# A helical minibinder against Avd

The starting design is a 68-residue minibinder of three helices, two of which lie against a mostly helical face of the target, the diversity-generating retroelement protein Avd from Synechococcales. All structures and outcomes described here come from prediction, with no experiment behind them.

Target sequence: MPILEATLELIRWFIPILHRLPRQHRFGLGDRLITNLYELMEQLALARFQREKLPILEPLAGRLHLIQLQTRLLHEFSLIDLRRYEHASRLIATIGRQHSGWLAQQRRPAAVPCPQP

Starting design: MKKKREEMRKFIRKFAKLIFEIIKDDDEEADRRIERFVERIEKNNPEVAEDARELIEEVKEEVRKRKR

This is the structural model for those sequences.
Amino acid sequence: MPILEATLELIRWFIPILHRLPRQHRFGLGDRLITNLYELMEQLALARFQREKLPILEPLAGRLHLIQLQTRLLHEFSLIDLRRYEHASRLIATIGRQHSGWLAQQRRPAAVPCPQP
Amino acid sequence: MKKKREEMRKFIRKFAKLIFEIIKDDDEEADRRIERFVERIEKNNPEVAEDARELIEEVKEEVRKRKR
């Protein structure tokens, strides 16, 4: 499942960065961000088992937005440099596109082929 | 159908191992995350809950052996 693999990649990338934060940010912003990432991963895994996926998938849009905001805060507090911020943002955007596609697939009342470039 | 169930079992095992790998320095937090995941599976998918619980317990035992 590509979205789960992308989420796992983001978490693996974030863990050492968050562990190295100064204490005042590690147990505040860092802990909140990693908790949101774990919740995202757990909810995506649960959606694989659910027959009705929309109740799980729909709230994840807000969680992804919060993860992006928290990542931006890491950059604004000078805790990650621009290169790391841009990398994280690209990974989050990839997950976001896959999540939006999954939502659209689940919301179709009938099977309508979507042309792909 | 047995192929889909087997694929689900593979994902559950991979997920549990990854949680313990990611949270390797705090087994209690890893246990809490795994237990919450099991509870959510049971609530939302009672037909696969027994498989998920068995696999997660197997991973917990595997991790405990590695620390000894």

Binder helix 1 lays F11, F15, L18, I19 and I22 along a largely nonpolar strip that includes target L4, L8, I11, I15, Y38 and M41. Helix 2 covers target A45 and L46 with F37 and I41, while its arginines face target E39 and E42. Each mutant is built from, and compared with, the best design so far.

## A52→L

Binder A52, in helix 3, has no steady contact with the target. With leucine there, predicted binding is about the same, and the change is not kept. The larger side chain finds no partner on Avd either, probably because it lies too far away.

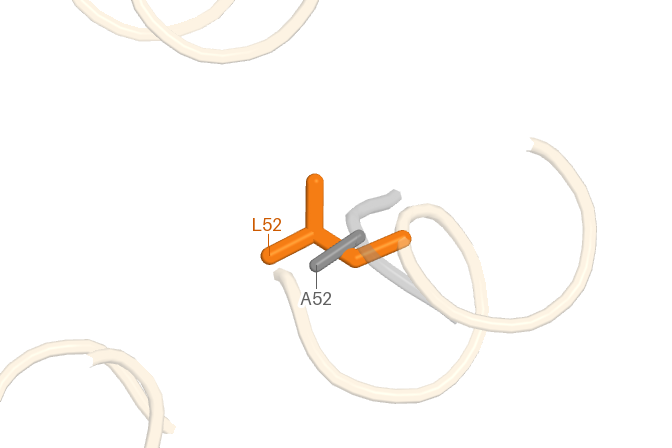
A52→L, with the old binder laid onto the new pose, the old side chain gray and the new one orange; target residues, blue in other close-ups, are too distant to draw. Each close-up shows one of several predicted models, with close polar atoms joined by dashes; the discussion ignores those that don't recur across predictions.

## F15→S

In helix 1, binder F15 rests against target M41 and E42. The serine mutant is expected to be a weaker binder, and it cannot be placed reliably on the target. A small hydroxyl side chain probably leaves bare the surface that the ring covered.

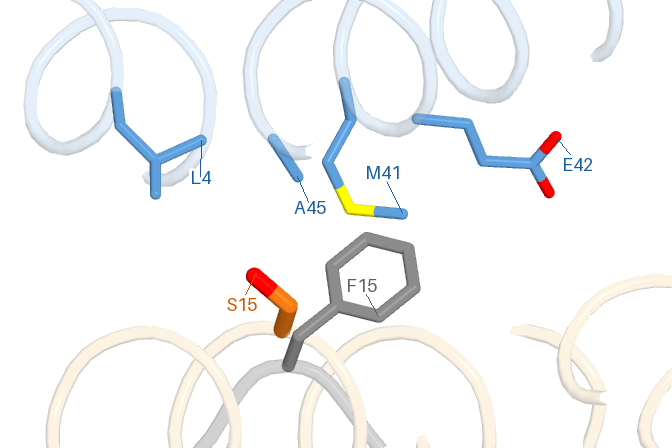
F15→S beside target L4, M41, E42 and A45.

## R36→K

Binder R36, in helix 2, forms salt bridges with target E39 and E42. Lysine leaves predicted binding essentially unchanged, so arginine stays. K36 holds no lasting contact, which suggests that these bridges are dispensable, perhaps because binder R40 reaches the same glutamates.

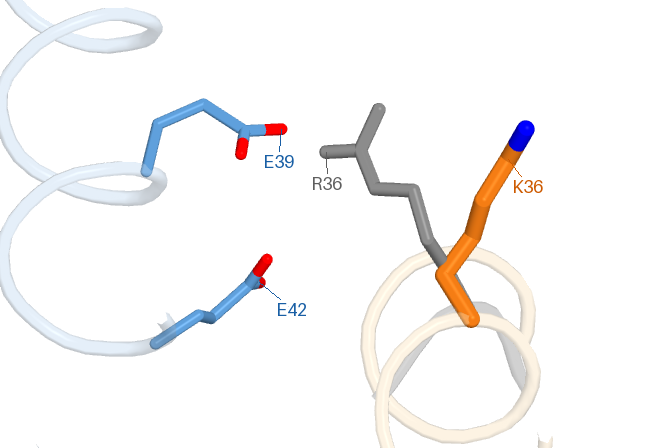
R36→K opposite target E39 and E42.

## F11→Y

This change adds a hydroxyl to binder F11, a helix 1 residue touching target L4 and R48. Predicted binding is weaker, and the binder's position becomes uncertain. Burying a hydroxyl without a good hydrogen-bond partner is costly, and that may be the difficulty here.

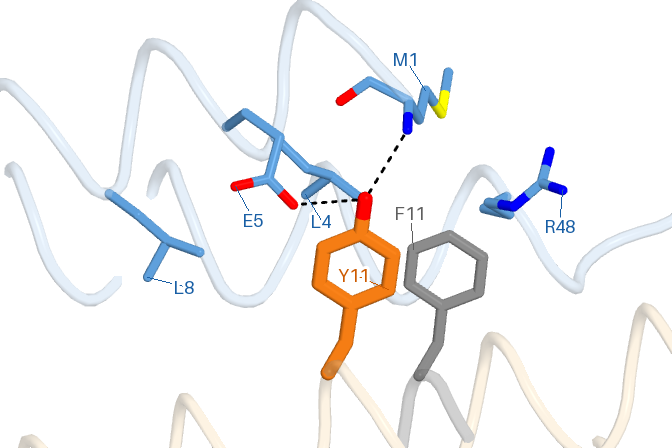
F11→Y among target M1, L4, E5, L8 and R48.

## I19→H

Histidine replaces binder I19, which meets target M41 from helix 1. The mutant is expected to bind about as well and is not carried forward. H19 leans on target Y38 instead, while binder F11 picks up target L8 and M41. Other contacts lapse, so gains and losses may cancel.

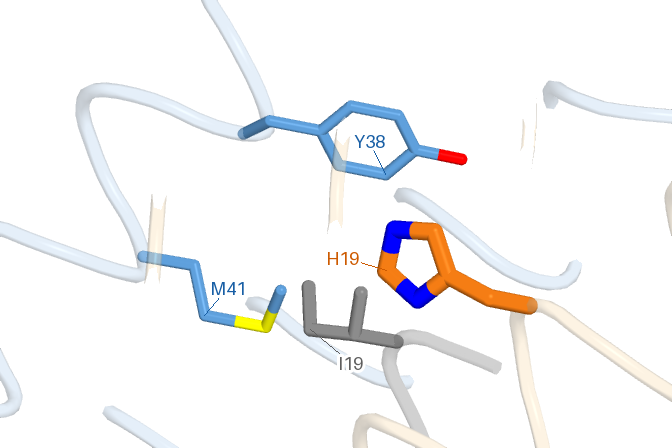
I19→H near target Y38 and M41.

## E7→D/F37→Y

Binder E7 in helix 1 pairs with target R48, and binder F37 in helix 2 covers target A45 and L46. With both changed, predicted binding is weaker. No dependable bound arrangement emerges. The shorter acid may reach its partner poorly, or the hydroxyl may suit the nonpolar patch badly; this mutant cannot separate the two.

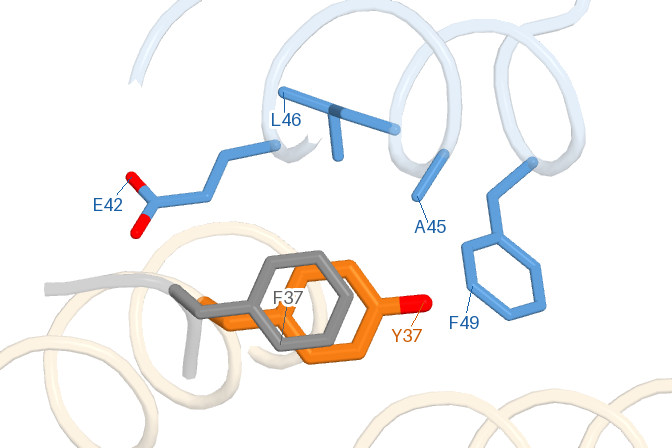
F37→Y with target E42, A45, L46 and F49.

## R36→Y

Here a neutral ring replaces binder R36, the partner of target E39 and E42. Predicted binding holds level, and the starting design remains the best so far. Y36 hydrogen-bonds to target E39 and lies against E42, again suggesting that this position does not need its salt bridges.

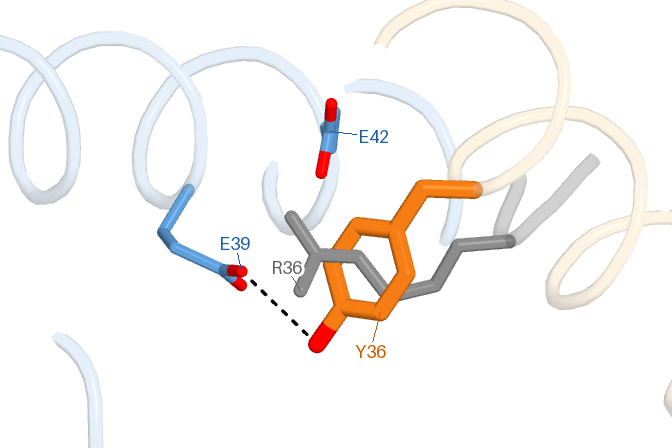
R36→Y facing target E39 and E42.

## N45→A

Binder N45, in the loop after helix 2, only grazes target F49 and Q50. Alanine makes little difference to predicted binding and is not adopted. It still brushes target Q50, and although contacts shift elsewhere, the asparagine side chain seems to contribute little in this design.

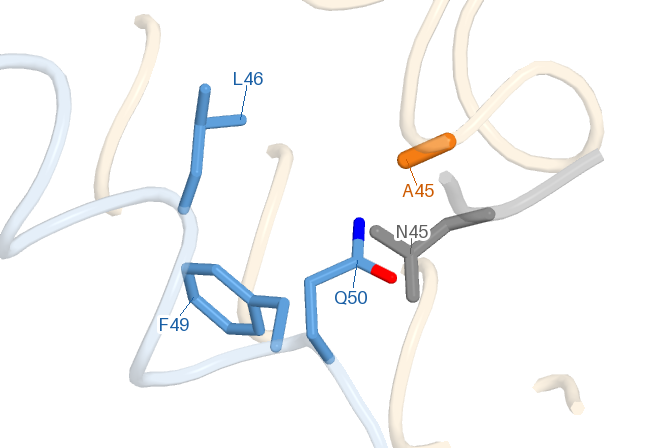
N45→A near target L46, F49 and Q50.

## F37→H

Binder F37, lying over target A45 and L46, now changes alone. The histidine mutant is expected to be a weaker binder, with no well-defined position on Avd. Its smaller, more polar ring is probably a poor match for these aliphatic side chains.

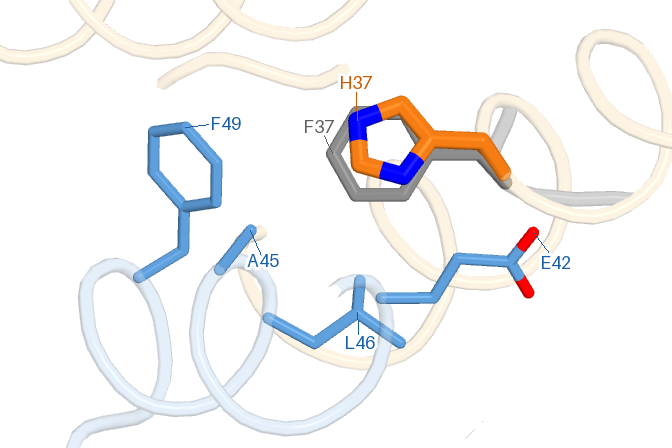
F37→H laid onto the earlier design's pose, with target E42, A45, L46 and F49.

## E21→P/I41→V

Binder E21 in helix 1 forms a salt bridge with target R12, while binder I41 in helix 2 touches target L46. Predicted binding is weaker for the double mutant, whose placement is unreliable. Proline removes the charge and may distort the helix, and valine shortens a nonpolar side chain. Either could be responsible.

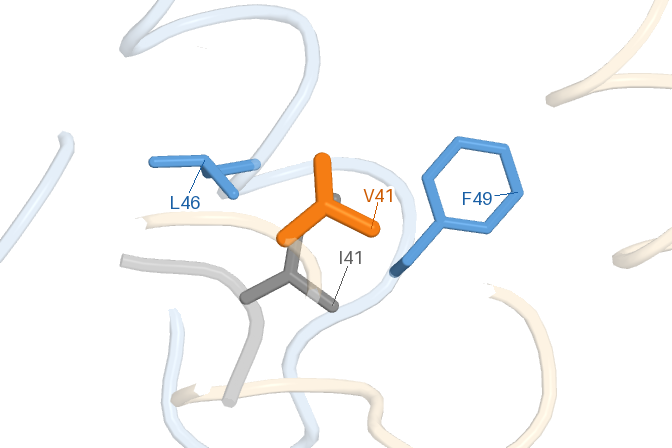
I41→V beside target L46 and F49.

## L18→V

Binder L18 in helix 1 contacts target L8 and M41. With valine, predicted binding is stronger, and this mutant becomes the best design so far. V18 keeps target L8 but no longer reaches M41. The contacts alone do not explain the gain, though a shorter side chain might ease crowding.

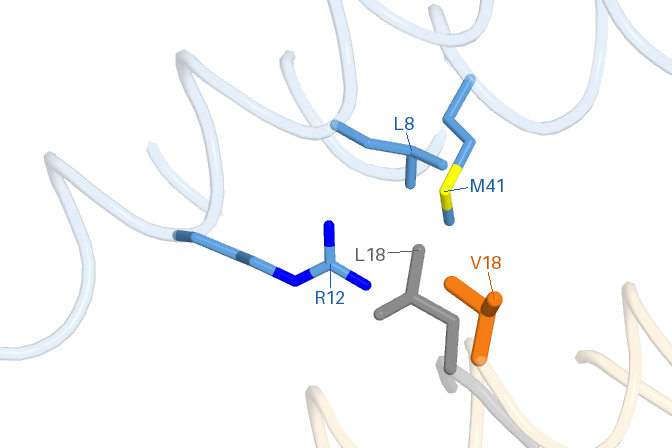
L18→V with target L8, R12 and M41.

## E21→M

In the V18 design, methionine replaces binder E21, the partner of target R12. This mutant is expected to be a weaker binder and is set aside. Its bound arrangement is uncertain, but loss of the charge pair is a plausible cause.

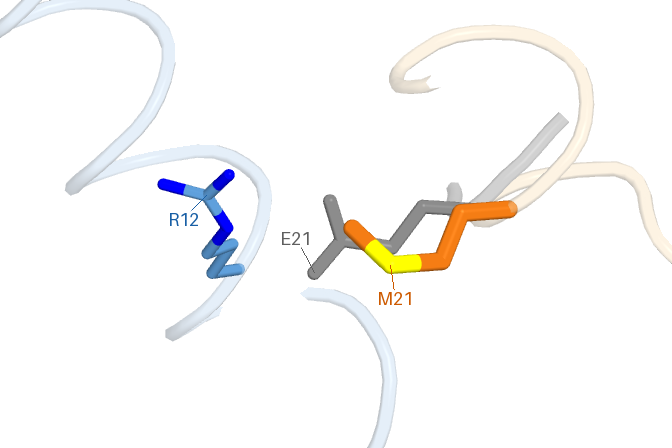
E21→M laid onto the earlier design's pose, next to target R12.

## M8→L/F15→Y

Both changes fall in helix 1, where binder M8 touches target F49 and binder F15 now touches only target M41. Predicted binding is much stronger, and both are carried forward with V18.

Binder L8 retains the contact with target F49. Binder Y15 spreads across target L8, I11, M41 and E42 and hydrogen-bonds to E42. Tyrosine seems well suited to a site where nonpolar surface adjoins a carboxylate, although the gain cannot be assigned to either change alone.

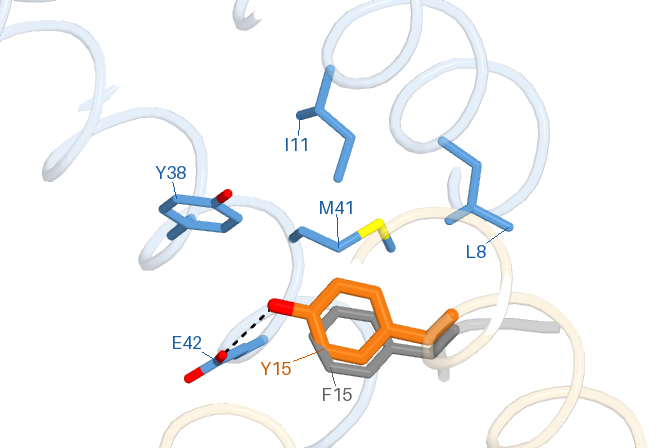
F15→Y, with the old binder laid onto the new pose, among target L8, I11, Y38, M41 and E42.

## Y15→L

Leucine takes the place of binder Y15, which touches target L8, I11 and M41 and hydrogen-bonds to target E42. The result is expected to be a much weaker binder, so tyrosine stays. No trustworthy placement is found. Together with the serine mutant, this suggests that the site favors an aromatic ring, and that nonpolar character alone is insufficient.

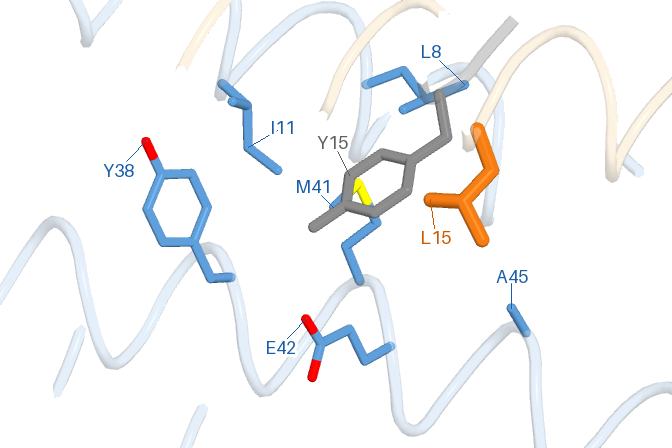
Y15→L among target L8, I11, Y38, M41, E42 and A45.

## E21→D/R33→K

Both changes conserve charge. Binder E21 pairs with target R12, and binder R33 in helix 2 lies on target Y38 while bridging to E42. Predicted binding is about the same, and neither change is kept.

D21 preserves the salt bridge, whereas K33 retains only the contact with target Y38. Compared with the methionine result, this suggests that charge matters more than length at binder position 21.

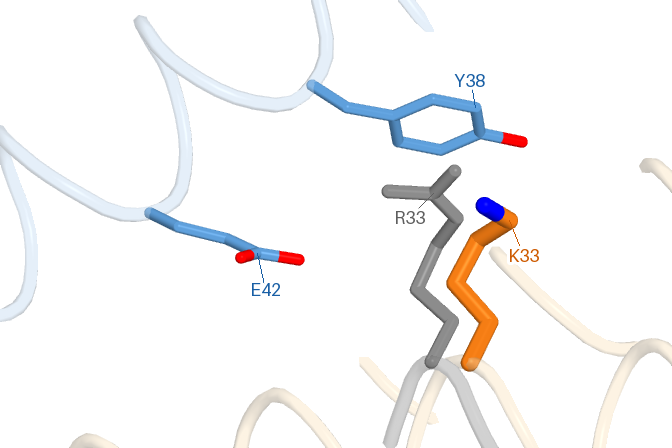
R33→K beside target Y38 and E42.

## I22→A

Binder I22, at the end of helix 1, rests on target I15. The alanine mutant is expected to be a stronger binder and becomes the best design so far. A22 still touches target I15, while binder Y15 and V18 lose contact with target I11, and binder F11 with target F49. These losses do not account for the improvement; a methyl group may simply fit more easily.

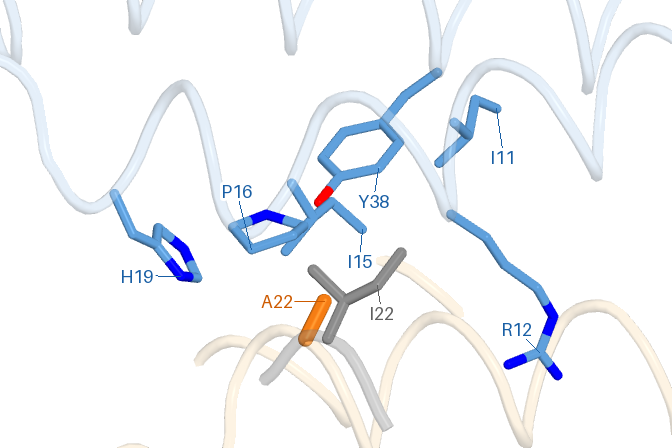
I22→A near target I11, R12, I15, P16, H19 and Y38.

## F37→L

Binder F37 now lies against target E42 and A45. With leucine, predicted binding is much weaker, and phenylalanine is retained. L37 touches only target E42. Binder Y15 loses both its packing and its hydrogen bond with that glutamate, and binder N45 loses a hydrogen bond to the backbone of target F49. The phenyl ring may therefore help seat both helices, a role that histidine also seems unable to fill.

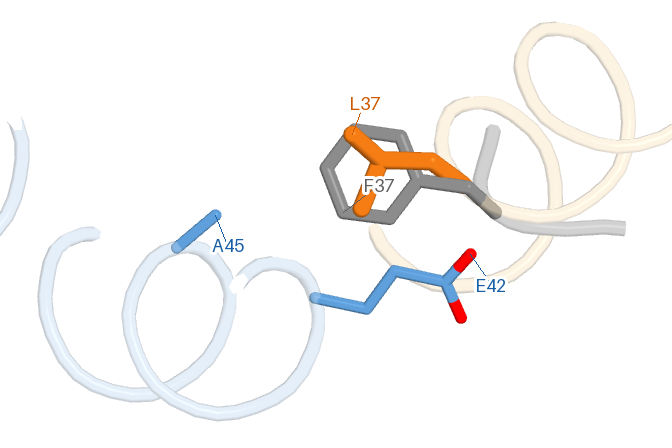
F37→L against target E42 and A45.

## The final design: M8→L/F15→Y/L18→V/I22→A

The best design overall carries these four changes, all in helix 1. Its interface is modelled with confidence, and it is expected to be a much stronger binder than the starting design.

Final design: MKKKREELRKFIRKYAKVIFEAIKDDDEEADRRIERFVERIEKNNPEVAEDARELIEEVKEEVRKRKR

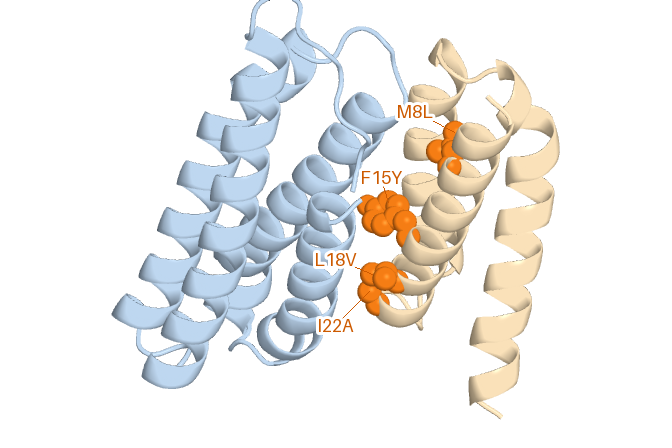
The final complex, with the target pale blue, the binder pale orange and the side chains that differ from the start as orange spheres.

## What Avd wants from a binder

The predictions favor an aromatic center at binder positions 11, 15 and 37. F11 covers target L4, M41 and A45; Y15 lies on target M41 and hydrogen-bonds to E42; and F37 meets target E42 and A45. Farther along helix 1, they favor smaller nonpolar side chains, with valine at 18 against target L8 and alanine at 22 against target I15. Leucine at binder position 8 meets target F49, though its separate contribution is unknown.

Around this center, an acid is favored at binder position 21, even though its bridge to target R12 is not among the final design's contacts. Binder E7, K14 and R40 pair with opposite charges on the target but are not tested individually. Binder positions 19, 33, 36, 45 and 52 tolerate the substitutions tried, without benefit.

The changes to avoid, as far as the predictions go, are removing the ring at binder position 15, adding a hydroxyl at 11, putting a smaller or more polar side chain at 37, and giving up the negative charge at 21.